# Antibody Fv designs against the Brevundimonas HicB-like antitoxin domain-containing protein

Target sequence (residues cited without a prefix): MATRTYIAVVEESSQGGYGVWFPDLPGCVSAGDDLDEACTNAVEALSLHLDGMIEDGQEPPEARSMDQVDKDLDKPAGRFIYSAITAEVEDDGERVNVYLPKSLLTQIKRFGERTGIDNRSTFLRLAARQYLNFERGGETVKIKASRTMSGVRVKPKGKKAEAAS

Starting Fv (heavy chain H: and light chain L:, each numbered sequentially): VH: QVQLQESGPGLVKPSETLSLTCTVSGGSMRRSIDSWIRQPPGKGLEWIGYIFDSKWEVYNPSLRSRVTISVDTSKNQFSLKLSSVTAADTAVYYCARAVYLGGYTVVAFDIWGQGTMVTVSS VL: DIQMTQSPSSLSASVGDRVTITCQASQDLGRLLNWYQQKPGKAPKLLIYDARKLHTGVPSRFSGSGSGTDFTFTISSLQPEDIATYYCQQNYNPHFTFGLGTKVDIK

Co-folded model of the target and the binder:
Amino acid sequence: MATRTYIAVVEESSQGGYGVWFPDLPGCVSAGDDLDEACTNAVEALSLHLDGMIEDGQEPPEARSMDQVDKDLDKPAGRFIYSAITAEVEDDGERVNVYLPKSLLTQIKRFGERTGIDNRSTFLRLAARQYLNFERGGETVKIKASRTMSGVRVKPKGKKAEAAS
Amino acid sequence: QVQLQESGPGLVKPSETLSLTCTVSGGSMRRSIDSWIRQPPGKGLEWIGYIFDSKWEVYNPSLRSRVTISVDTSKNQFSLKLSSVTAADTAVYYCARAVYLGGYTVVAFDIWGQGTMVTVSS
Amino acid sequence: DIQMTQSPSSLSASVGDRVTITCQASQDLGRLLNWYQQKPGKAPKLLIYDARKLHTGVPSRFSGSGSGTDFTFTISSLQPEDIATYYCQQNYNPHFTFGLGTKVDIK
């Protein structure tokens, strides 16, 4: 496991929540009903985004400093802060073959259509991480409920972006 | 399959508020990027704003002072309000959903409503 | 904001011709640029994403190339059903910006 740290912009929503985006990782976003949830989701979003880049054969960009980001940023009009978000990144991936029941594959497909997670590898990666976190020993690992994803029994806090695990 | 359908008045008087609703069917608004995009007659596409995961709105800076995008999760709908309209706001208004492609790293508008024409009559 | 400059604004070509459209960005986008087709009276349709990747169901005569600030969209052999306006769109920052479009007609 390696770690990568990127500067995130954390914005207040006019609707009472928060959004998070990464200037150096376009498309990597998260959200939450409060700041803790949004930042926790941002760690998962960052990890998933970096893993996806590596899977696609792309090198993650060099993280800029806060000063570099601030100099170039098209700043939000509302309240925002910068945060340094650190995520674990999977080692080099490898392609593996799995055999799954056809009924489960159908459920995964329907889940993707409803939720926007329409990449099978992304779904399996999220599910595997959540299952491993759930099984990591009961004394220190919190089982966190989130809004139910259809066909997946997972108890993480508020995973909202596909990059959240 | 996710489908998007715009609804709302086709005629709005100057200085009033344009109000449109997009109904999402066949899917949810969880972890989705749901957007409003408009096109004046004979002109190009202009992105107005989106709401991410029903929680976080982002607006085109040129329109931000007049735009509100909101959500009604019980109806699976998101809405556009554009205040103080003028003839320049006459356009076809689309709702569209951006999806993640290329292993969760690329965002593109793959799902579009049919569009609704809104005329601002002076 | 990122400005997107498409060239040409319009063109006419014969069936079977190679058609090339360019898009220039005001800053480096990497590969974060998409191409859309819009036929009259219809919503836009995604053709190319990530500068060069063909969306599902799109004919192979369509292609994209480029990175950074200069991008090219090509129709290798123009067909009658390709009469449309074509748009580039950046997804480098959250304020998505479209080019002004290139109208393609048959001579």

Every structure and binding effect described here is computed rather than measured.

## Design 1: H:G103D

H:Gly103 in CDR-H3 lightly contacts the target's helical Gly52 and Asp56. With aspartate here, predicted binding is unchanged, and the starting Fv remains the parent sequence, the best so far. H:Asp103 rests against Gly52 but lies near Glu55, so charge repulsion may cancel the added contact.

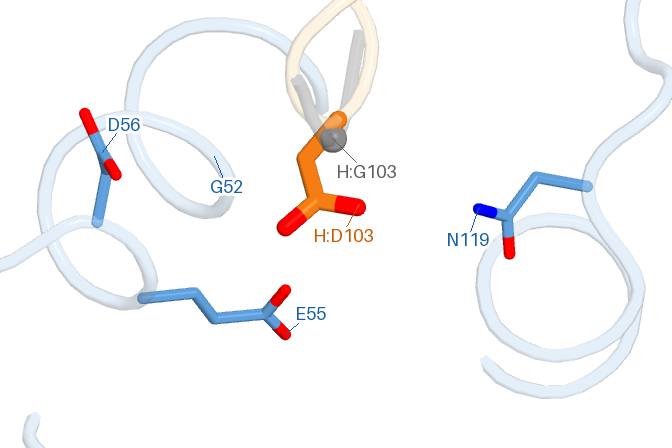
H:G103D near Gly52, Glu55 and Asp56, with the old side chain gray, the new one orange and target residues blue. In every panel, a dashed line is a polar contact in that particular model; only those that persist from model to model count as bonds in the text.

## Design 2: H:I51Y + H:D53Y + H:Y100N + L:Y92F

H:Ile51 and H:Asp53 graze Gln15 and Ala31 respectively, H:Tyr100 hydrogen-bonds to the Gly27 backbone, and L:Tyr92 lies against Pro26. The combination underperforms in silico and is dropped. The complex cannot be modelled reliably, so contacts offer no explanation.

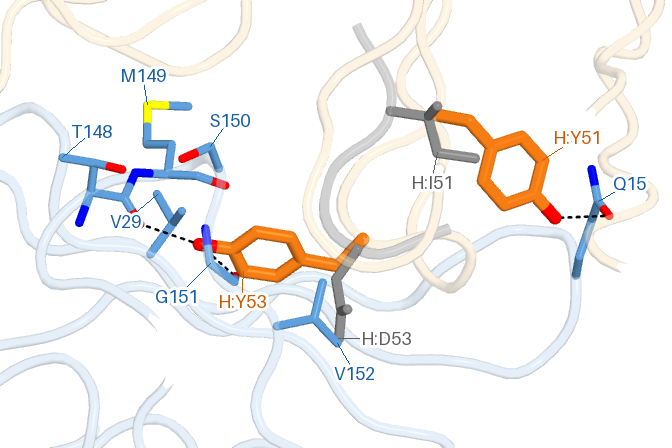
H:D53Y + H:I51Y with Gln15, Val29 and Thr148 to Val152.

## Design 3: H:R30E + H:R31W + H:I51N + L:R31H

Both heavy-chain arginines brush Thr115, and H:Arg31 also reaches Ile117. H:Ile51 grazes Gln15, while L:Arg31 rests on Gln58. Predicted affinity falls. The Fv shifts, H:Trp31 meets Val152, and the other new residues make no lasting contact. H:Glu57 moves its packing from Ser13 and Ser14 to Gln15, which may contribute, but no single mutation can be blamed.

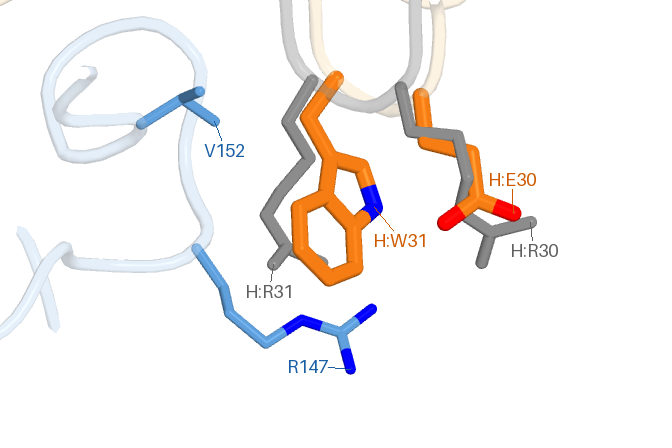
H:R31W + H:R30E with Arg147 and Val152, the old binder superposed on the new pose.

## Design 4: H:R31S

This mutation shortens H:Arg31, which skims Thr115 and Ile117. It is predicted to be tolerated but is not kept. The serine has no stable partner, the pose moves, and H:Tyr104 leaves Thr122, suggesting that these contacts matter little.

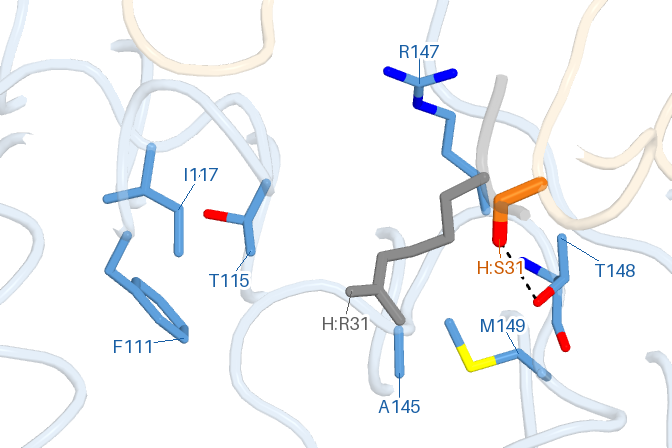
H:R31S with Phe111, Thr115 and Ile117.

## Design 5: H:G103S + H:V106K

H:Gly103 only skims Gly52 and Asp56, and H:Val106 has no consistent target contact. Predicted binding is improved, and this becomes the parent sequence.

H:Ser103 sits against Gly52 and Glu55 and hydrogen-bonds to Asp56, while H:Lys106 hydrogen-bonds to Gln58. The bond from H:Tyr100 to Gly27 is lost. A neutral hydroxyl and a positive charge plausibly suit this acidic patch better than the earlier aspartate, though their contributions cannot be separated.

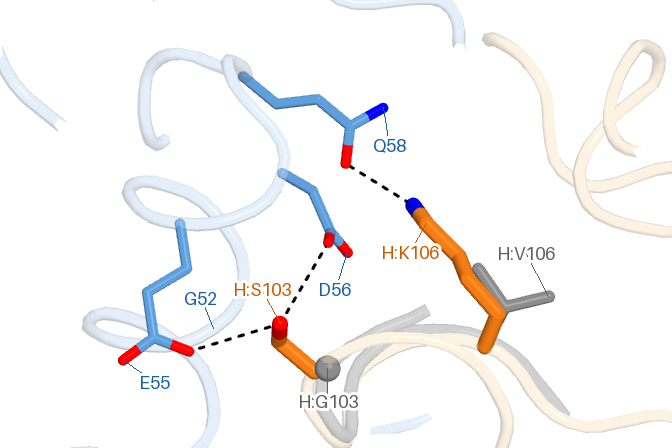
H:G103S + H:V106K with Gly52, Glu55, Asp56 and Gln58, the old binder superposed.

## Design 6: H:E57Q

H:Glu57 in CDR-H2 hydrogen-bonds to Ser13 and Ser14, including the Ser14 backbone. Glutamine leaves predicted affinity about level and is not adopted. Only the bond to Ser13 survives, so neither the charge nor the Ser14 bonds appear essential.

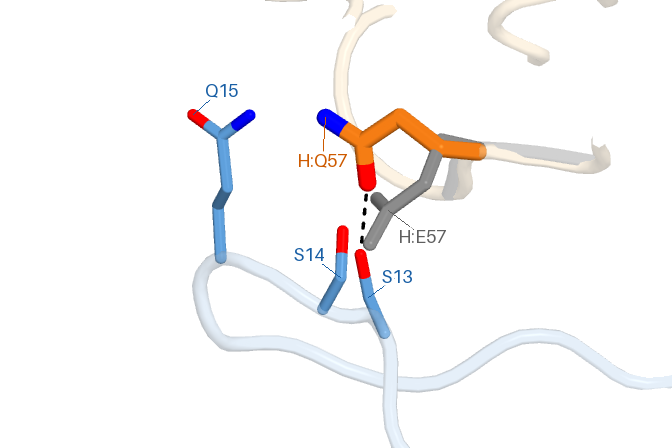
H:E57Q with Ser13, Ser14 and Gln15, the old binder superposed.

## Design 7: L:R31Y

L:Arg31 in CDR-L1 leans on Gln58. Predicted binding is unchanged with tyrosine, and the parent sequence stands. The ring finds no steady partner, which suggests that the arginine contact is dispensable.

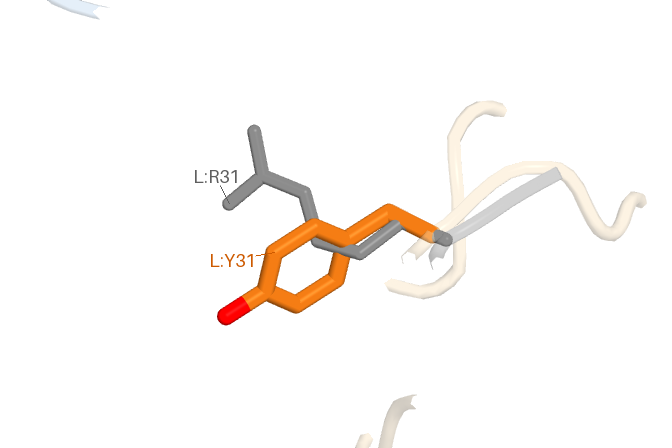
L:R31Y with the old binder superposed and no target residue near enough to draw.

## Design 8: H:T105S

H:Thr105 contacts His49, Gly52 and Met53 and hydrogen-bonds to Asp56. Serine performs like the parent sequence in silico and is not kept. Lacking the methyl group, it retains only His49. A new salt bridge from H:Lys106 to Asp56 and a hydrogen bond from L:Arg31 to Gln58 may compensate.

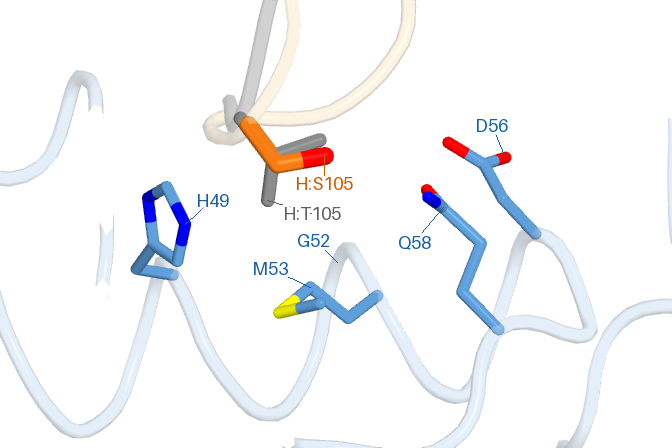
H:T105S with His49, Gly52, Met53 and Asp56, the old binder superposed.

## Design 9: H:D53Y

H:Asp53 in CDR-H2 makes marginal contact with Ala31. Tyrosine is predicted to impair binding. It does not engage the target, H:Thr105 loses Gly52, and L:Asp50 comes near the like-charged Asp56. These indirect effects may outweigh a salt bridge gained between H:Lys106 and Asp56.

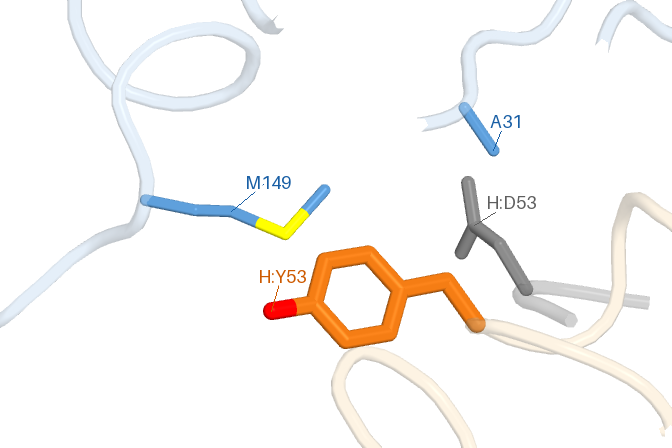
H:D53Y with Ala31 and Met149.

## Design 10: H:E57F + L:N91L + L:Y92L + L:P94G

H:Glu57 bonds to Ser13 and Ser14. In CDR-L3, L:Asn91 grazes Pro26, L:Tyr92 lies against it, and L:Pro94 rests on Trp21. Predicted affinity falls sharply, and no reliable pose emerges. Phenylalanine cannot replace the glutamate's hydrogen bonds and glycine may loosen CDR-L3, but both explanations are conjecture.

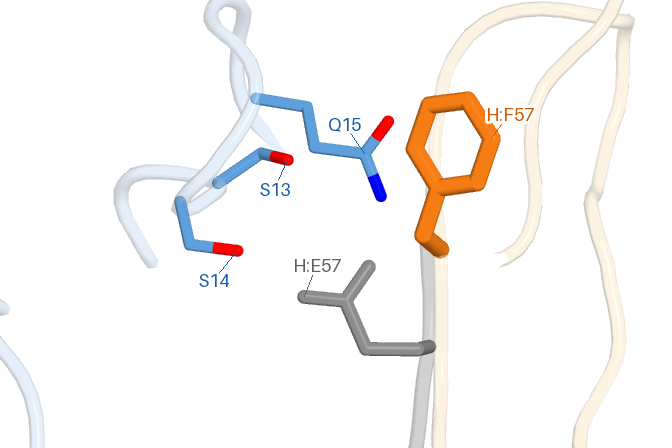
H:E57F with Ser13, Ser14 and Gln15.

## Design 11: H:I33F

H:Ile33 in CDR-H1 has no stable contact with the target. Phenylalanine outperforms it in silico and enters the parent sequence. The ring reaches Val29, probably covering hydrophobic strand surface that isoleucine misses. H:Tyr100 also regains its bond to the Gly27 backbone, and L:Asn93 meets Trp21.

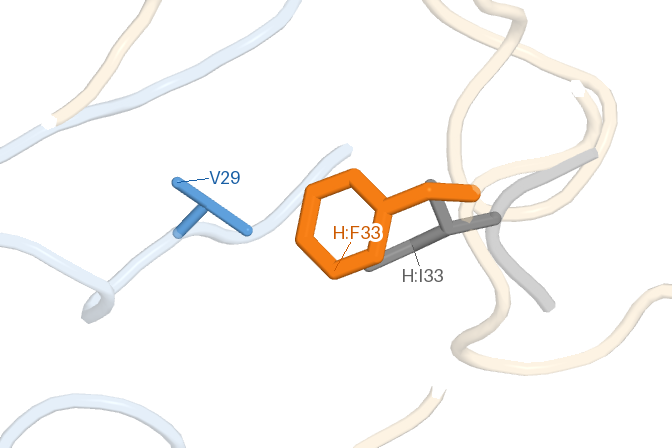
H:I33F with Val29, the old binder superposed.

## Design 12: H:R30S + H:E57D + H:G102S + L:N91P

H:Arg30 now brushes Arg114, H:Glu57 bonds to Ser13 and Ser14, H:Gly102 skims Asn119, and L:Asn91 lacks a regular partner. Predicted affinity rises, and all four mutations are carried forward.

H:Ser30 settles against Thr115, and H:Asp57 keeps the serine hydrogen bonds with a shorter side chain. H:Ser102 has no lasting contact, and L:Pro91 just reaches Gly27. Elsewhere, H:Trp56 gains Ser13 and L:Asn93 gains Val29. A closer overall fit may explain the gain, which cannot be assigned to one mutation.

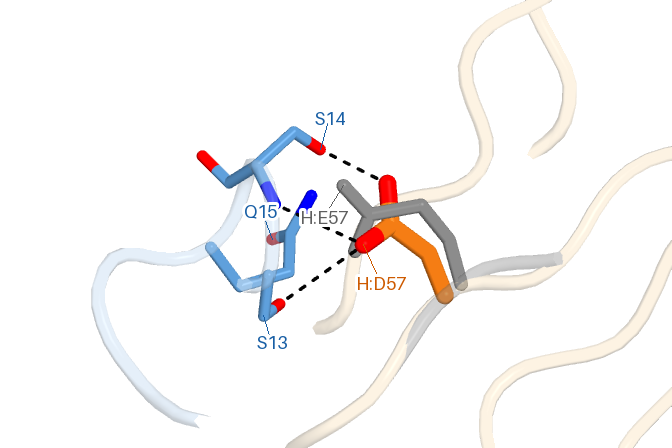
H:E57D with Ser13, Ser14 and Gln15.

## Design 13: H:Y104G

H:Tyr104 lies across Ala45, Leu48 and His49, hydrogen-bonds to the Val29 backbone, and bonds through its own backbone to His49. Glycine is predicted to be tolerated, though it is not adopted. Only a faint His49 contact remains, and H:Lys106 loses its Asp56 salt bridge. New contacts may offset this: H:Tyr100 with Gly27, H:Ser103 with Glu55, and a hydrogen bond from H:Ser102 to Asp56.

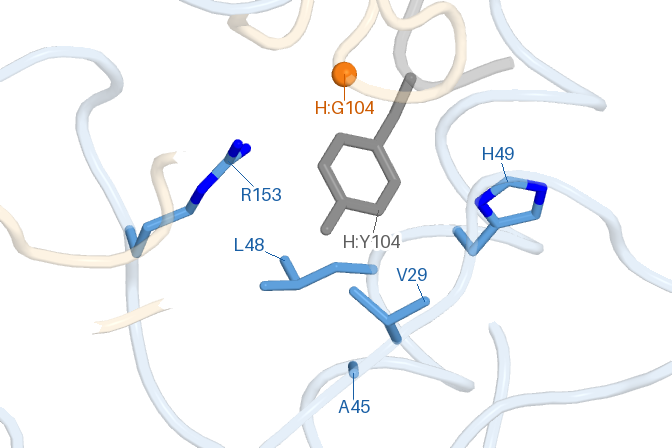
H:Y104G with Val29, Ala45, Leu48 and His49.

## Design 14: H:F52M + H:Y100S + H:T105L + L:Y92I

H:Phe52 covers Val29 to Ala31, H:Tyr100 bonds to Gly27, H:Thr105 contacts His49, Gly52 and Met53, and L:Tyr92 meets Pro26. The set is predicted to be severely damaging.

In the shifted pose, H:Met52 loses Ala31, H:Ser100 disengages, and H:Leu105 leaves the helix for Gly27 and Cys28, while L:Ile92 keeps Pro26. H:Trp56 loses Ser13 and Val20, and H:Tyr104 replaces H:Ser103 in bonding to Asp56. Disturbing strand and helix contacts together is the likely cause.

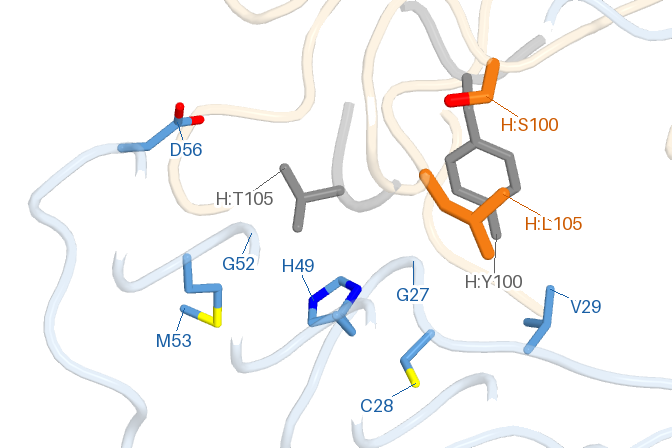
H:T105L + H:Y100S with Gly27, Cys28, His49, Gly52 and Met53.

## Design 15: H:G26A + H:S30L + H:K55R + H:Y104R

H:Gly26 grazes Glu113, H:Ser30 contacts Thr115, and H:Tyr104 spans Val29 and the helix around Leu48. H:Lys55 runs along Ala31 to Asp33 and forms a salt bridge with Glu37. Predicted binding is unchanged, so the parent sequence stays.

H:Ala26 and H:Leu30 lack stable contacts. H:Arg55 pairs with both Asp33 and Glu37, and H:Arg104 keeps Leu48 while reaching Gly116 and Ile117. Gains and losses may balance.

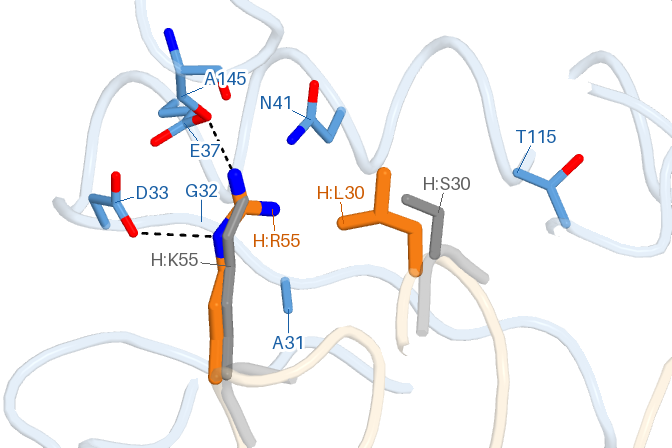
H:K55R + H:S30L with Ala31, Asp33, Glu37 and Thr115.

## Design 16: L:K53Y + L:Y92L

L:Lys53 forms a salt bridge with Asp56, and L:Tyr92 rests on Pro26. Predicted affinity holds about steady, and neither mutation is kept. L:Leu92 still covers Pro26, suggesting that an aliphatic side chain suffices. The salt bridge disappears, as do contacts from H:Trp56 to Ser13 and H:Lys106 to Gln58, perhaps offset by a bond from the H:Ser102 backbone to Asn119.

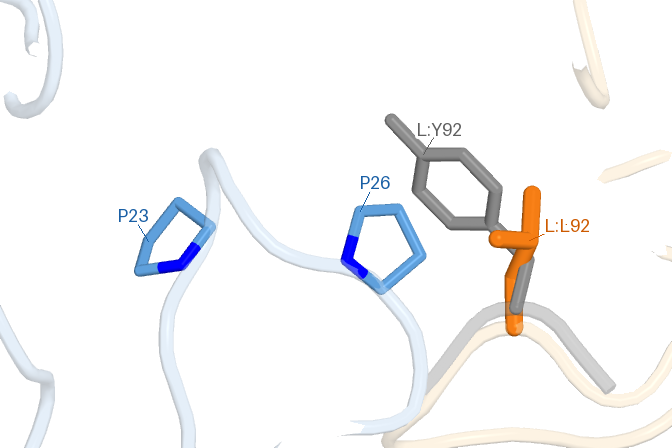
L:Y92L with Pro23 and Pro26.

## Final sequence

Design 12 is the best overall and far outperforms the starting Fv in silico. It carries H:R30S + H:I33F + H:E57D + H:G102S + H:G103S + H:V106K + L:N91P, and its interface is modelled with confidence.

Final Fv: VH: QVQLQESGPGLVKPSETLSLTCTVSGGSMSRSFDSWIRQPPGKGLEWIGYIFDSKWDVYNPSLRSRVTISVDTSKNQFSLKLSSVTAADTAVYYCARAVYLSSYTKVAFDIWGQGTMVTVSS VL: DIQMTQSPSSLSASVGDRVTITCQASQDLGRLLNWYQQKPGKAPKLLIYDARKLHTGVPSRFSGSGSGTDFTFTISSLQPEDIATYYCQQPYNPHFTFGLGTKVDIK

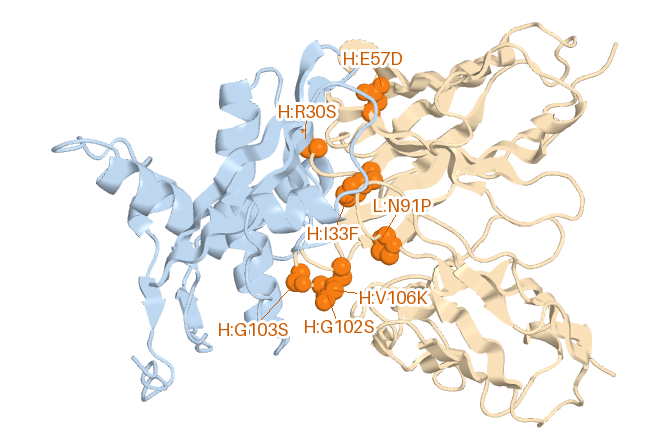
The final complex, with the target pale blue, the binder pale orange and mutated side chains as orange spheres.

## What the predictions favor

On the target's strands, the predictions favor aromatic side chains: H:Phe33 on Val29, H:Phe52 along Val29 to Ala31, and H:Trp56 across Tyr18 to Trp21. Only H:Phe33 is tested alone, and H:Trp56 is never varied. Nearby, position H:55 suits a positive residue facing Asp33 and Glu37, and H:57 a polar partner for Ser13.

Around Asp56 and Gln58, they favor the hydrogen-bond donor H:Ser103 together with the positive H:Lys106. Either threonine or serine serves at H:105 against His49. The loop at Pro26 and Gly27 takes a hydrogen bond from H:Tyr100 and hydrophobic contact from tyrosine or leucine at L:92. H:Tyr104 is replaceable despite its extensive contacts.

The predictions argue against tyrosine at H:53 and show no benefit from aspartate at H:103. Combinations that replace H:Ile51, H:Phe52, H:Tyr100 or L:Pro94 all underperform in silico and are best avoided, although none of those positions is tested in isolation.